A binder for this site on a type II toxin-antitoxin RelE/ParE family toxin from Gemmatimonadota faced a mixed chemical problem: hydrophobic side chains, acidic and basic groups, and polar backbone all lay close together. The binder was an antibody Fv. All structures and binding outcomes described here were computed, not measured.

Target sequence: MRGKRIELEFIYTPLFERSIKGLLDDEAMRLVERLLLEAPETGNVVAGTGGVRKIRVGLPGRGKRGGGRVIYFYVAVRSRIYFLLGYAKNRAVDLTPLEKRVLRTLASQLQREE

Starting design: VH: EVQLEESGGGLVTPGGSLRLSCAASGYSISDYSNSWVRQTPEKRLEWVAFINKQGNIKSYPDTVKGRFTISRDDAKNTLYLQMSSLQSEDTAMYYCTRDTVTPFDYWGRGTTLTVSS VL: QAVVTQESALTTSPGETVTLTCRSSTGAVSDFHFANWVQEKPDHLFTGLIGATSNRMAGVPVRFSGSLIGGKAALTITGAQTEDEAIYFCALLSGLRFVFGGGTKLTVL

Structure prediction before any mutation:
């Protein structure tokens, strides 16, 4: 999309801000934002969440394949990316069914706030 | 010391409009999310508005959506609630609160809105 | 829309342990609901006690603790005191919205 359209707006939800405290710093998030500007659909869709996506991120002091994850919701018609959750990969099980339901509820509310 | 002070409450006839203010001190209002919460005469607490830290998410329950607007002025360190089409059910004590990492950690003393003919 | 339910009233005595509960109509309460406990004392004085399920806010006495028990959020007062007589509200995050319970009136006799 080109012309008069505004570039992607990145929106930090309260759940995301709470979840990344002490995990992801501003430098990490700038890199995430650059990645998503180039390819907003690069993250895999998380089943059962209504279109929520997951990408890998490096944690401070680790290499390219650091242990962080960012969960986001891309709404193409609004040119918006909502950051929903961040966490470290130190869990044997990824998102649980309950956690996926929480994300689905949040995504549904964000869809309706327009 | 963190303090929140609401003002602007009063008596309004049904269908009227009013703006509440919440002056914050001891912190920068743009560093936190904020909410308005009301307590009805029946002593029920109801969340009525939310604005995130960036100021680019605002959310309202269906009971006030379209009638209430939350906003803030970072230079004045002040949170606002613009209310319109007021009805008797909006009669309550209105509080502003901090609402982010530790939601509802600080409350103001409240300002009273009465909607009656 | 989520409905948050609390006991309407509980009575305890000084020195006793009492637990208040907070249930969601949508299912089990988890850490992602960021359960909050707020105390209301006379003259409309609201004080935050517990946030994010178990995090005691600054200045809150250690006798107050928060947890998840059996799919509910819980506020436990270990060694209740007469000044703990108050109304206690819980709030749960549902998406962008916090939903308050109806409040529990705690009487300490």
């Amino acid at each position: 999309m080109r012309g008069k359209r505004i570039e992607l707006e990145f929106i930090y939800t309260p759940l995301f801000e709470r979840s990344i405290k002490g995990l992801l710093d501003d430098e990490a998030m700038r890199l995430v934002e650059r990645l998503l500007l180039e390819a907003p659909e690069t993250g895999n869709v998380v089943a059962g969440t209504g279109g929520v996506r997951k990408i890998r991120v490096g944690l401070p002091g680790r290499g390219k394949r650091g242990g962080g994850r960012v969960i986001y919701f891309y709404v193409a018609v609004r040119s918006r990316i909502y950051f929903l959750l961040g966490y470290a990969k130190n869990r044997a099980v990824d998102l649980t069914p309950l956690e996926k339901r929480v994300l689905r509820t949040l995504a549904s509310q964000l869809q309706r706030e327009e | 010391e963190v303090q929140l002070e609401e003002s602007g409450g009063g008596l309004v006839t049904p269908g009227g409009s009013l703006r509440l203010s919440c002056a914050a001190s001891g912190y920068s209002i743009s560093d936190y999310s904020n909410s308005w919460v009301r307590q009805t005469p029946e002593k029920r607490l109801e969340w009525v508005a939310f604005i995130n830290k960036q100021g680019n998410i605002k959310s309202y329950p269906d009971t006030v959506k379209g009638r209430f607007t939350i906003s803030r002025d970072d230079a004045k360190n002040t949170l606002y609630l613009q209310m319109s089409s007021l009805q008797s059910e909006d009669t309550a004590m209105y509080y502003c609160t901090r609402d982010t990492v530790t939601p509802f950690d600080y409350w103001g003393r409240g300002t009273t809105l009465t909607v009656s003919s | 829309q989520a409905v948050v339910t609390q006991e309407s009233a509980l009575t305890t005595s000084p020195g006793e342990t009492v637990t208040l509960t907070c249930r969601s109509s949508t299912g089990a309460v988890s850490d992602f609901h960021f359960a909050n406990w707020v105390q209301e004392k006379p003259d409309h004085l609201f004080t935050g006690l517990i946030g994010a399920t178990s995090n005691r806010m600054a200045g809150v006495p250690v006798r107050f603790s928060g947890s998840l028990i059996g799919g509910k959020a819980a506020l436990t007062i270990t060694g209740a005191q007469t000044e703990d007589e108050a109304i206690y509200f819980c709030a749960l995050l549902s998406g962008l919205r916090f939903v308050f319970g109806g409040g529990t009136k705690l009487t300490v006799l």

Numbering runs sequentially along each chain and follows no antibody scheme. Binder residues are marked VH or VL, and unmarked residues belong to the target.

## Variant 1: VH Q54R

VH Gln54, in CDR-H2, hydrogen-bonded to the backbone of Phe10 and Tyr12 and packed against Tyr12. With arginine there, the Fv was predicted to bind more weakly. No reliable pose emerged, but arginine probably could not reproduce the amide's pairing with this strand.

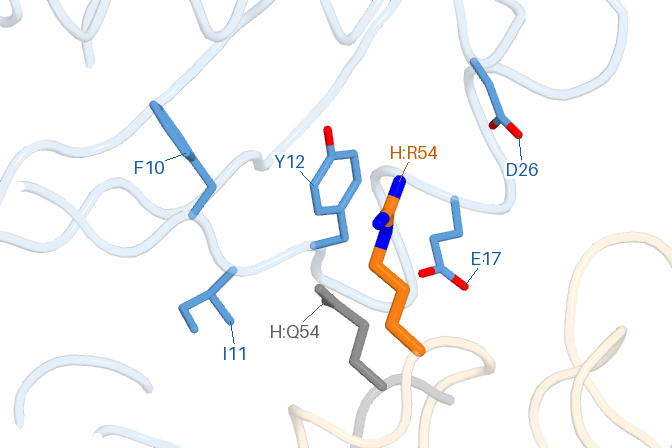
VH Q54R near Phe10, Ile11 and Tyr12, with the old side chain gray, the new one orange and target residues blue. Each close-up shows one of several predicted models, with close polar atoms joined by dashes; the discussion ignores those that don't recur across predictions.

## Variant 2: VH Q54R/V101A, VL R97G

The same change was combined with shortening VH Val101, which grazed Arg18 and Lys21, and VL Arg97, which lay against Gln109 near the like-charged Arg112. This variant was also predicted to bind more weakly than the start. Its placement was uncertain, and any relief of charge repulsion apparently failed to offset the losses.

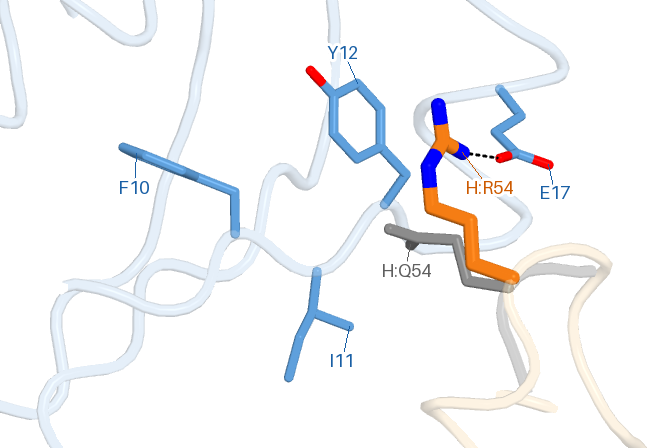
VH Q54R with Phe10, Ile11, Tyr12 and Glu17.

## Variant 3: VH D99G, VL F32I/G95R

VH Asp99 formed a salt bridge with Arg18, VL Phe32 packed against Leu85, Glu99 and Val102, and VL Gly95 lightly touched Thr105, Leu106 and Gln109. Predicted binding was weaker than for the start. The complex could not be modelled reliably; losing either the acid or the aromatic ring could have been responsible, as could the added bulk.

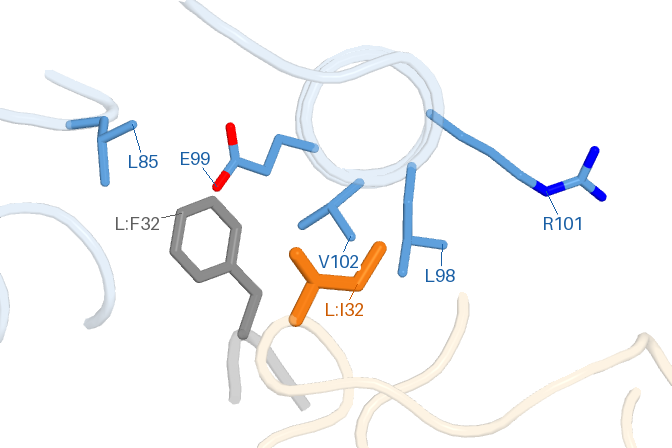
VL F32I, overlaid on the earlier pose, near Leu85, Glu99 and Val102.

## Variant 4: VH N56V/V101P, VL L93R

VH Asn56 packed against Ile11, while VH Val101 and VL Leu93 were only marginally in contact, both with Arg18 and the former also with Lys21. The variant was predicted to bind far more tightly and became the best design so far.

VH Val56 stayed on Ile11, VH Pro101 remained peripheral, and VL Arg93 reached Pro14, although close to the like charge of Arg18. VH Ile57 gained Leu110 and VL Leu96 gained packing on Gln109, but VH Asp99 and VH Thr100 lost their bonds to Arg18, and VH Gln54 its packing on Tyr12. These mixed contacts did not explain so large a gain. Proline may have stiffened CDR-H3, but no change was isolated.

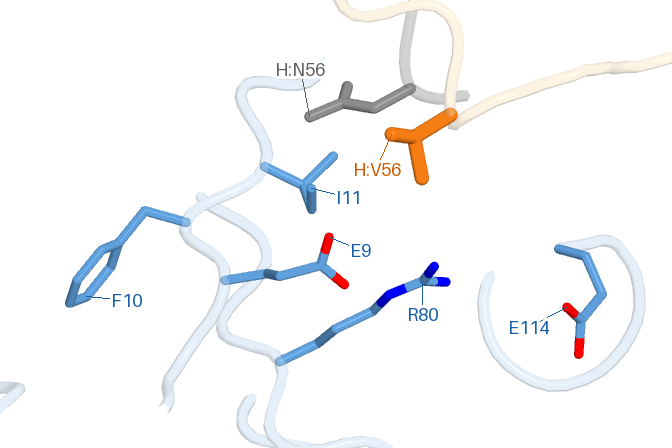
VH N56V beside Glu9, Phe10 and Ile11.

## Variant 5: VH Q54R

In the new background, VH Gln54 still bonded to the backbone of Phe10 and Tyr12. Arginine alone was predicted to make binding far weaker. No credible pose was obtained, again suggesting that those hydrogen bonds had gone uncompensated.

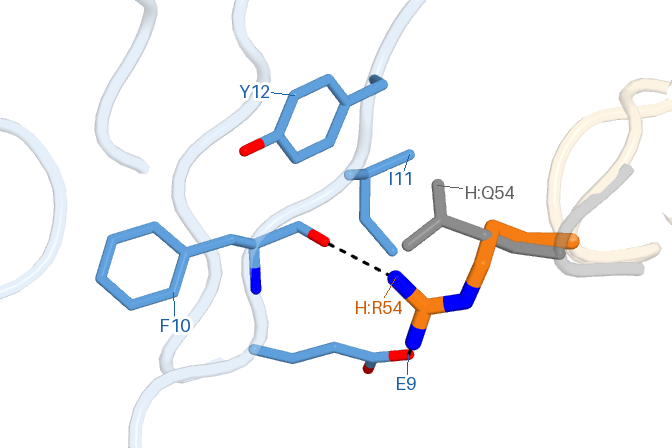
VH Q54R alongside target residues Glu9 to Tyr12.

## Variant 6: VH N52F, VL F32D/S94T

VH Asn52 skimmed Ile11 and Tyr12, VL Phe32 covered Leu15, Leu85, Glu99 and Val102, and the backbone of VL Ser94 bonded to Gln109. Together the changes were predicted to weaken binding greatly, leaving the pose unresolved. Aspartate on a mostly hydrophobic patch, next to acidic Glu99, was a plausible cause.

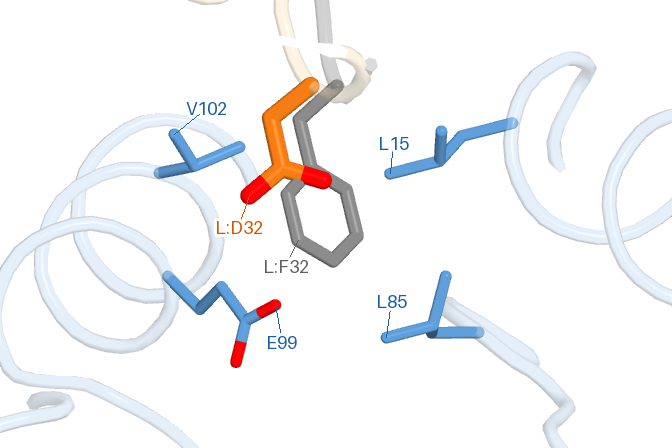
VL F32D, overlaid on the earlier pose, with Leu15, Leu85, Glu99 and Val102.

## Variant 7: VH K58P, VL L96I/R97E

VL Leu96 packed against Leu106, Gln109 and Leu110, and its backbone bonded to Gln109. VH Lys58 brushed Glu113 and Glu114, and VL Arg97 brushed Gln109. Much weaker binding was predicted, with no dependable pose. Isoleucine's earlier branching may have spoiled the fit, or proline may have distorted CDR-H2.

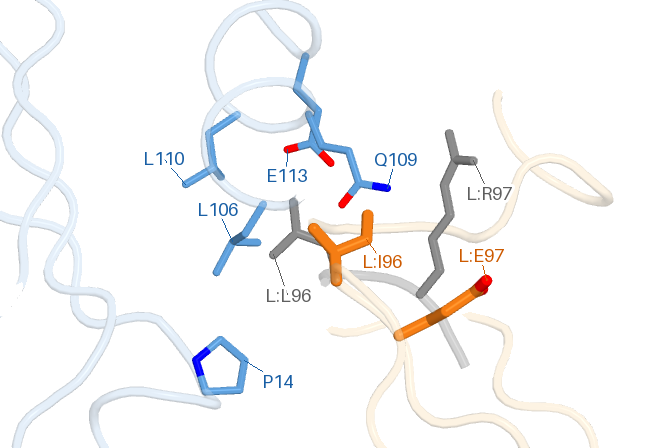
VL L96I/R97E near Leu106, Gln109, Leu110 and Glu113.

## Variant 8: VL F32H/G95W/L96W

These changes affected VL Phe32 on the Leu85 and Val102 patch, and VL Gly95 and VL Leu96 along the helix bearing Leu106 and Gln109. The variant was predicted to bind far more weakly and could not be placed with confidence. Adjacent tryptophans probably crowded the helix, while histidine offered a less hydrophobic ring.

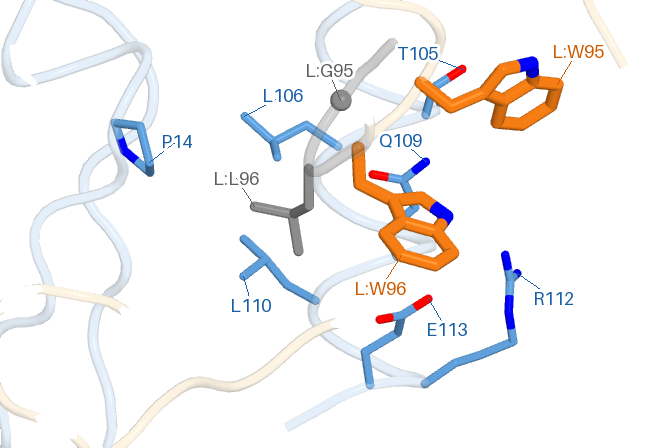
VL G95W/L96W, overlaid on the earlier pose, against Thr105, Leu106, Gln109 and Leu110.

## Variant 9: VH Q54V, VL F34E/L96K

VH Gln54 bonded to the target strand, VL Phe34 lay on Leu15 and Arg18, and VL Leu96 lay on Leu106, Gln109 and Leu110. Replacing them gave far weaker predicted binding. No pose was trustworthy, but valine cannot make side-chain hydrogen bonds, and charges against leucines would likely be costly to desolvate.

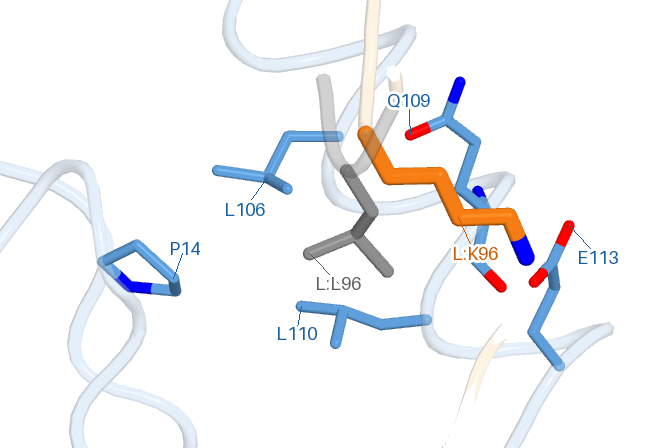
VL L96K, overlaid on the earlier pose, near Pro14, Leu106 and Leu110.

## Variant 10: VH V56Y/I57V, VL R93Q

VH Val56 touched Ile11, VH Ile57 touched Ile11, Thr13 and Leu110, and VL Arg93 rested on Pro14. This combination was predicted to bind much more weakly, and its geometry remained uncertain. A larger residue followed by a smaller one may have disrupted packing around Ile11.

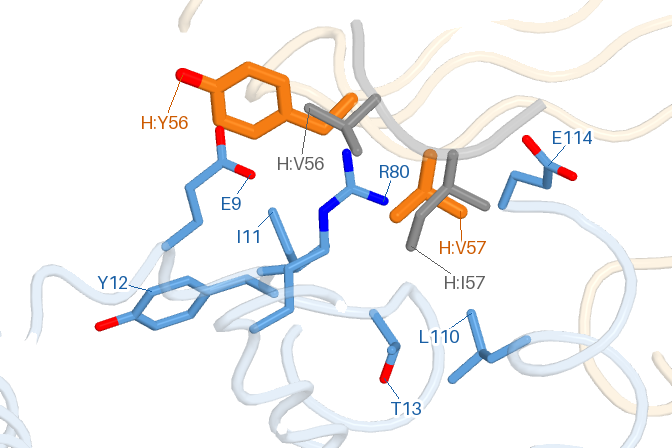
VH V56Y/I57V with Glu9, Ile11, Thr13 and Leu110.

## Variant 11: VH V56N/I57L, VL R97L

The same VH pair on Ile11 was changed again, along with VL Arg97 at the edge of Gln109. The variant was predicted to bind more tightly and became the best design so far.

The restored VH Asn56 kept Ile11 and hydrogen-bonded to Glu9. VH Leu57 kept Ile11 and Thr13 but not Leu110, and VL Leu97 stayed peripheral. VH Asn52 bonded to the Tyr12 backbone, VH Gln54 regained Tyr12 packing and VL Phe32 reached Leu98, while VH Lys53 left Glu17. Better polar pairing along the strand may have helped, although individual contributions were not separable.

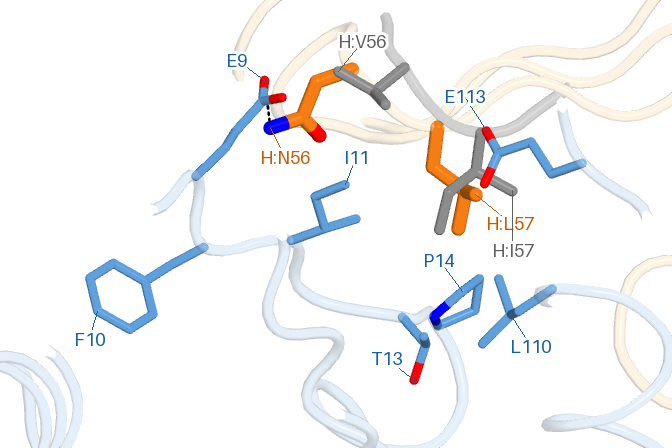
VH V56N/I57L near Glu9, Phe10, Ile11 and Thr13.

## Variant 12: VH Q54R, VL F34L/L97H

VH Gln54 held the Phe10 and Tyr12 backbone, VL Phe34 contacted Leu15 and Arg18, and VL Leu97 grazed Gln109. The variant was predicted to bind more weakly than the best design so far.

VH Arg54 kept Tyr12 packing and traded the backbone bonds for a salt bridge with Glu33. VL Leu34 retained only Arg18, and VL His97 remained marginal. VH Asn56 lost Ile11 and VL Phe32 lost Leu98. Reduced hydrophobic coverage was a possible cause.

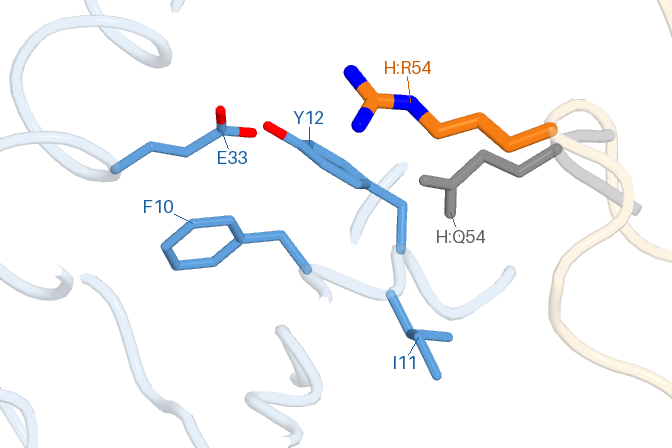
VH Q54R with Phe10, Tyr12 and Glu33.

## Variant 13: VH Q54R

VH Gln54, with its backbone bonds and Tyr12 packing, was next replaced alone. Predicted binding was about unchanged, and glutamine was retained.

VH Arg54 again packed on Tyr12 and paired with Glu33, while VH Asn56 left Ile11 and bonded to the Phe10 backbone. These contacts may have supplied compensation that earlier backgrounds did not. The comparison also implicated the VL changes in variant 12's decline.

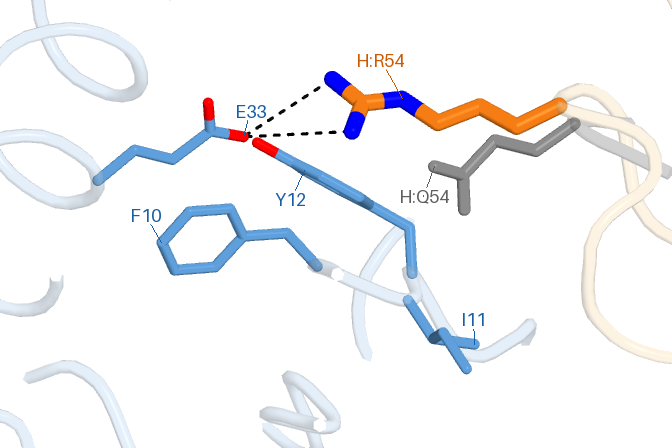
VH Q54R shown with Phe10, Ile11, Tyr12 and Glu33.

## Variant 14: VL R93L

VL Arg93, which packed against Pro14, was returned to leucine. This single change was predicted to tighten binding, giving a new best design so far.

VL Leu93 contacted both Pro14 and Leu15. VH Ser33 and the VH Lys53 backbone bonded to Glu17, and VH Asn56 to the Phe10 backbone, although VL Phe32 lost Leu15 and Leu98. Leucine probably suited this nonpolar spot near Arg18 better than a cation, implying that variant 4 had improved despite its arginine.

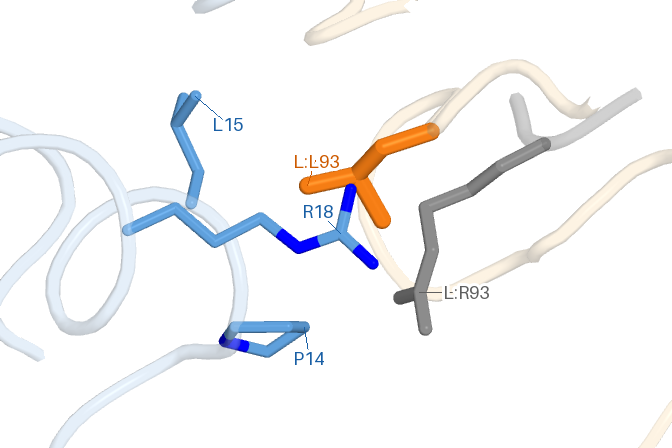
VL R93L beside Pro14, Leu15 and Arg18.

## Variant 15: VH L57I/D99L/P101G

VH Leu57 packed on Ile11 and Thr13. VH Asp99, close to acidic Glu17, again formed a salt bridge with Arg18, and VH Pro101 met Lys21 through packing and a backbone hydrogen bond. The variant was predicted to bind far more weakly, with no reliable pose. Since isoleucine had been tolerated earlier, the lost salt bridge or a more flexible CDR-H3 seemed the likelier cause.

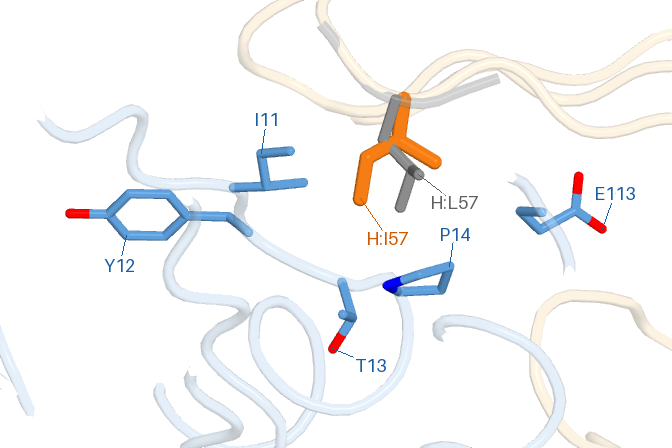
VH L57I near Ile11, Tyr12, Thr13 and Pro14.

## Design and site preferences

Variant 14 was the best overall, with a confidently modelled interface and far tighter predicted binding than the start. Its net changes were VH I57L/V101P and VL R97L.

Final design: VH: EVQLEESGGGLVTPGGSLRLSCAASGYSISDYSNSWVRQTPEKRLEWVAFINKQGNLKSYPDTVKGRFTISRDDAKNTLYLQMSSLQSEDTAMYYCTRDTPTPFDYWGRGTTLTVSS VL: QAVVTQESALTTSPGETVTLTCRSSTGAVSDFHFANWVQEKPDHLFTGLIGATSNRMAGVPVRFSGSLIGGKAALTITGAQTEDEAIYFCALLSGLLFVFGGGTKLTVL

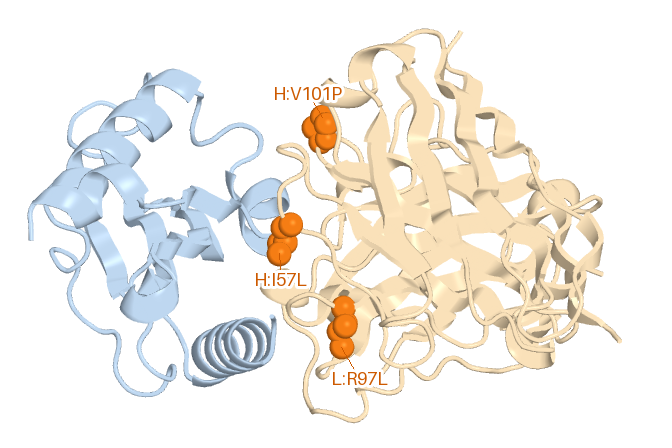
The final complex, with the target pale blue, the binder pale orange and side chains differing from the start as orange spheres.

The predictions favored amides at VH 52, 54 and 56 to pair with the Phe10 to Tyr12 backbone, with leucine at VH 57 over Ile11. Around Arg18 and Lys21, they favored aspartate at VH 99 and proline at VH 101. Hydrophobic residues carried much of the remainder: VH Phe50 on Pro14, VL Leu93 on Pro14 and Leu15, VL Phe34 on Leu15 and Arg18, VL Phe32 on Leu85 and Val102, and VL Leu96 on Leu106 and Leu110.

The predictions disfavored charges on these nonpolar patches, bulky residues at VL 95 and 96, and arginine at VH 54, which was neutral at best. Only the preferences at VH 54 and VL 93 were tested by single changes; the rest were inferred from contacts and combined changes.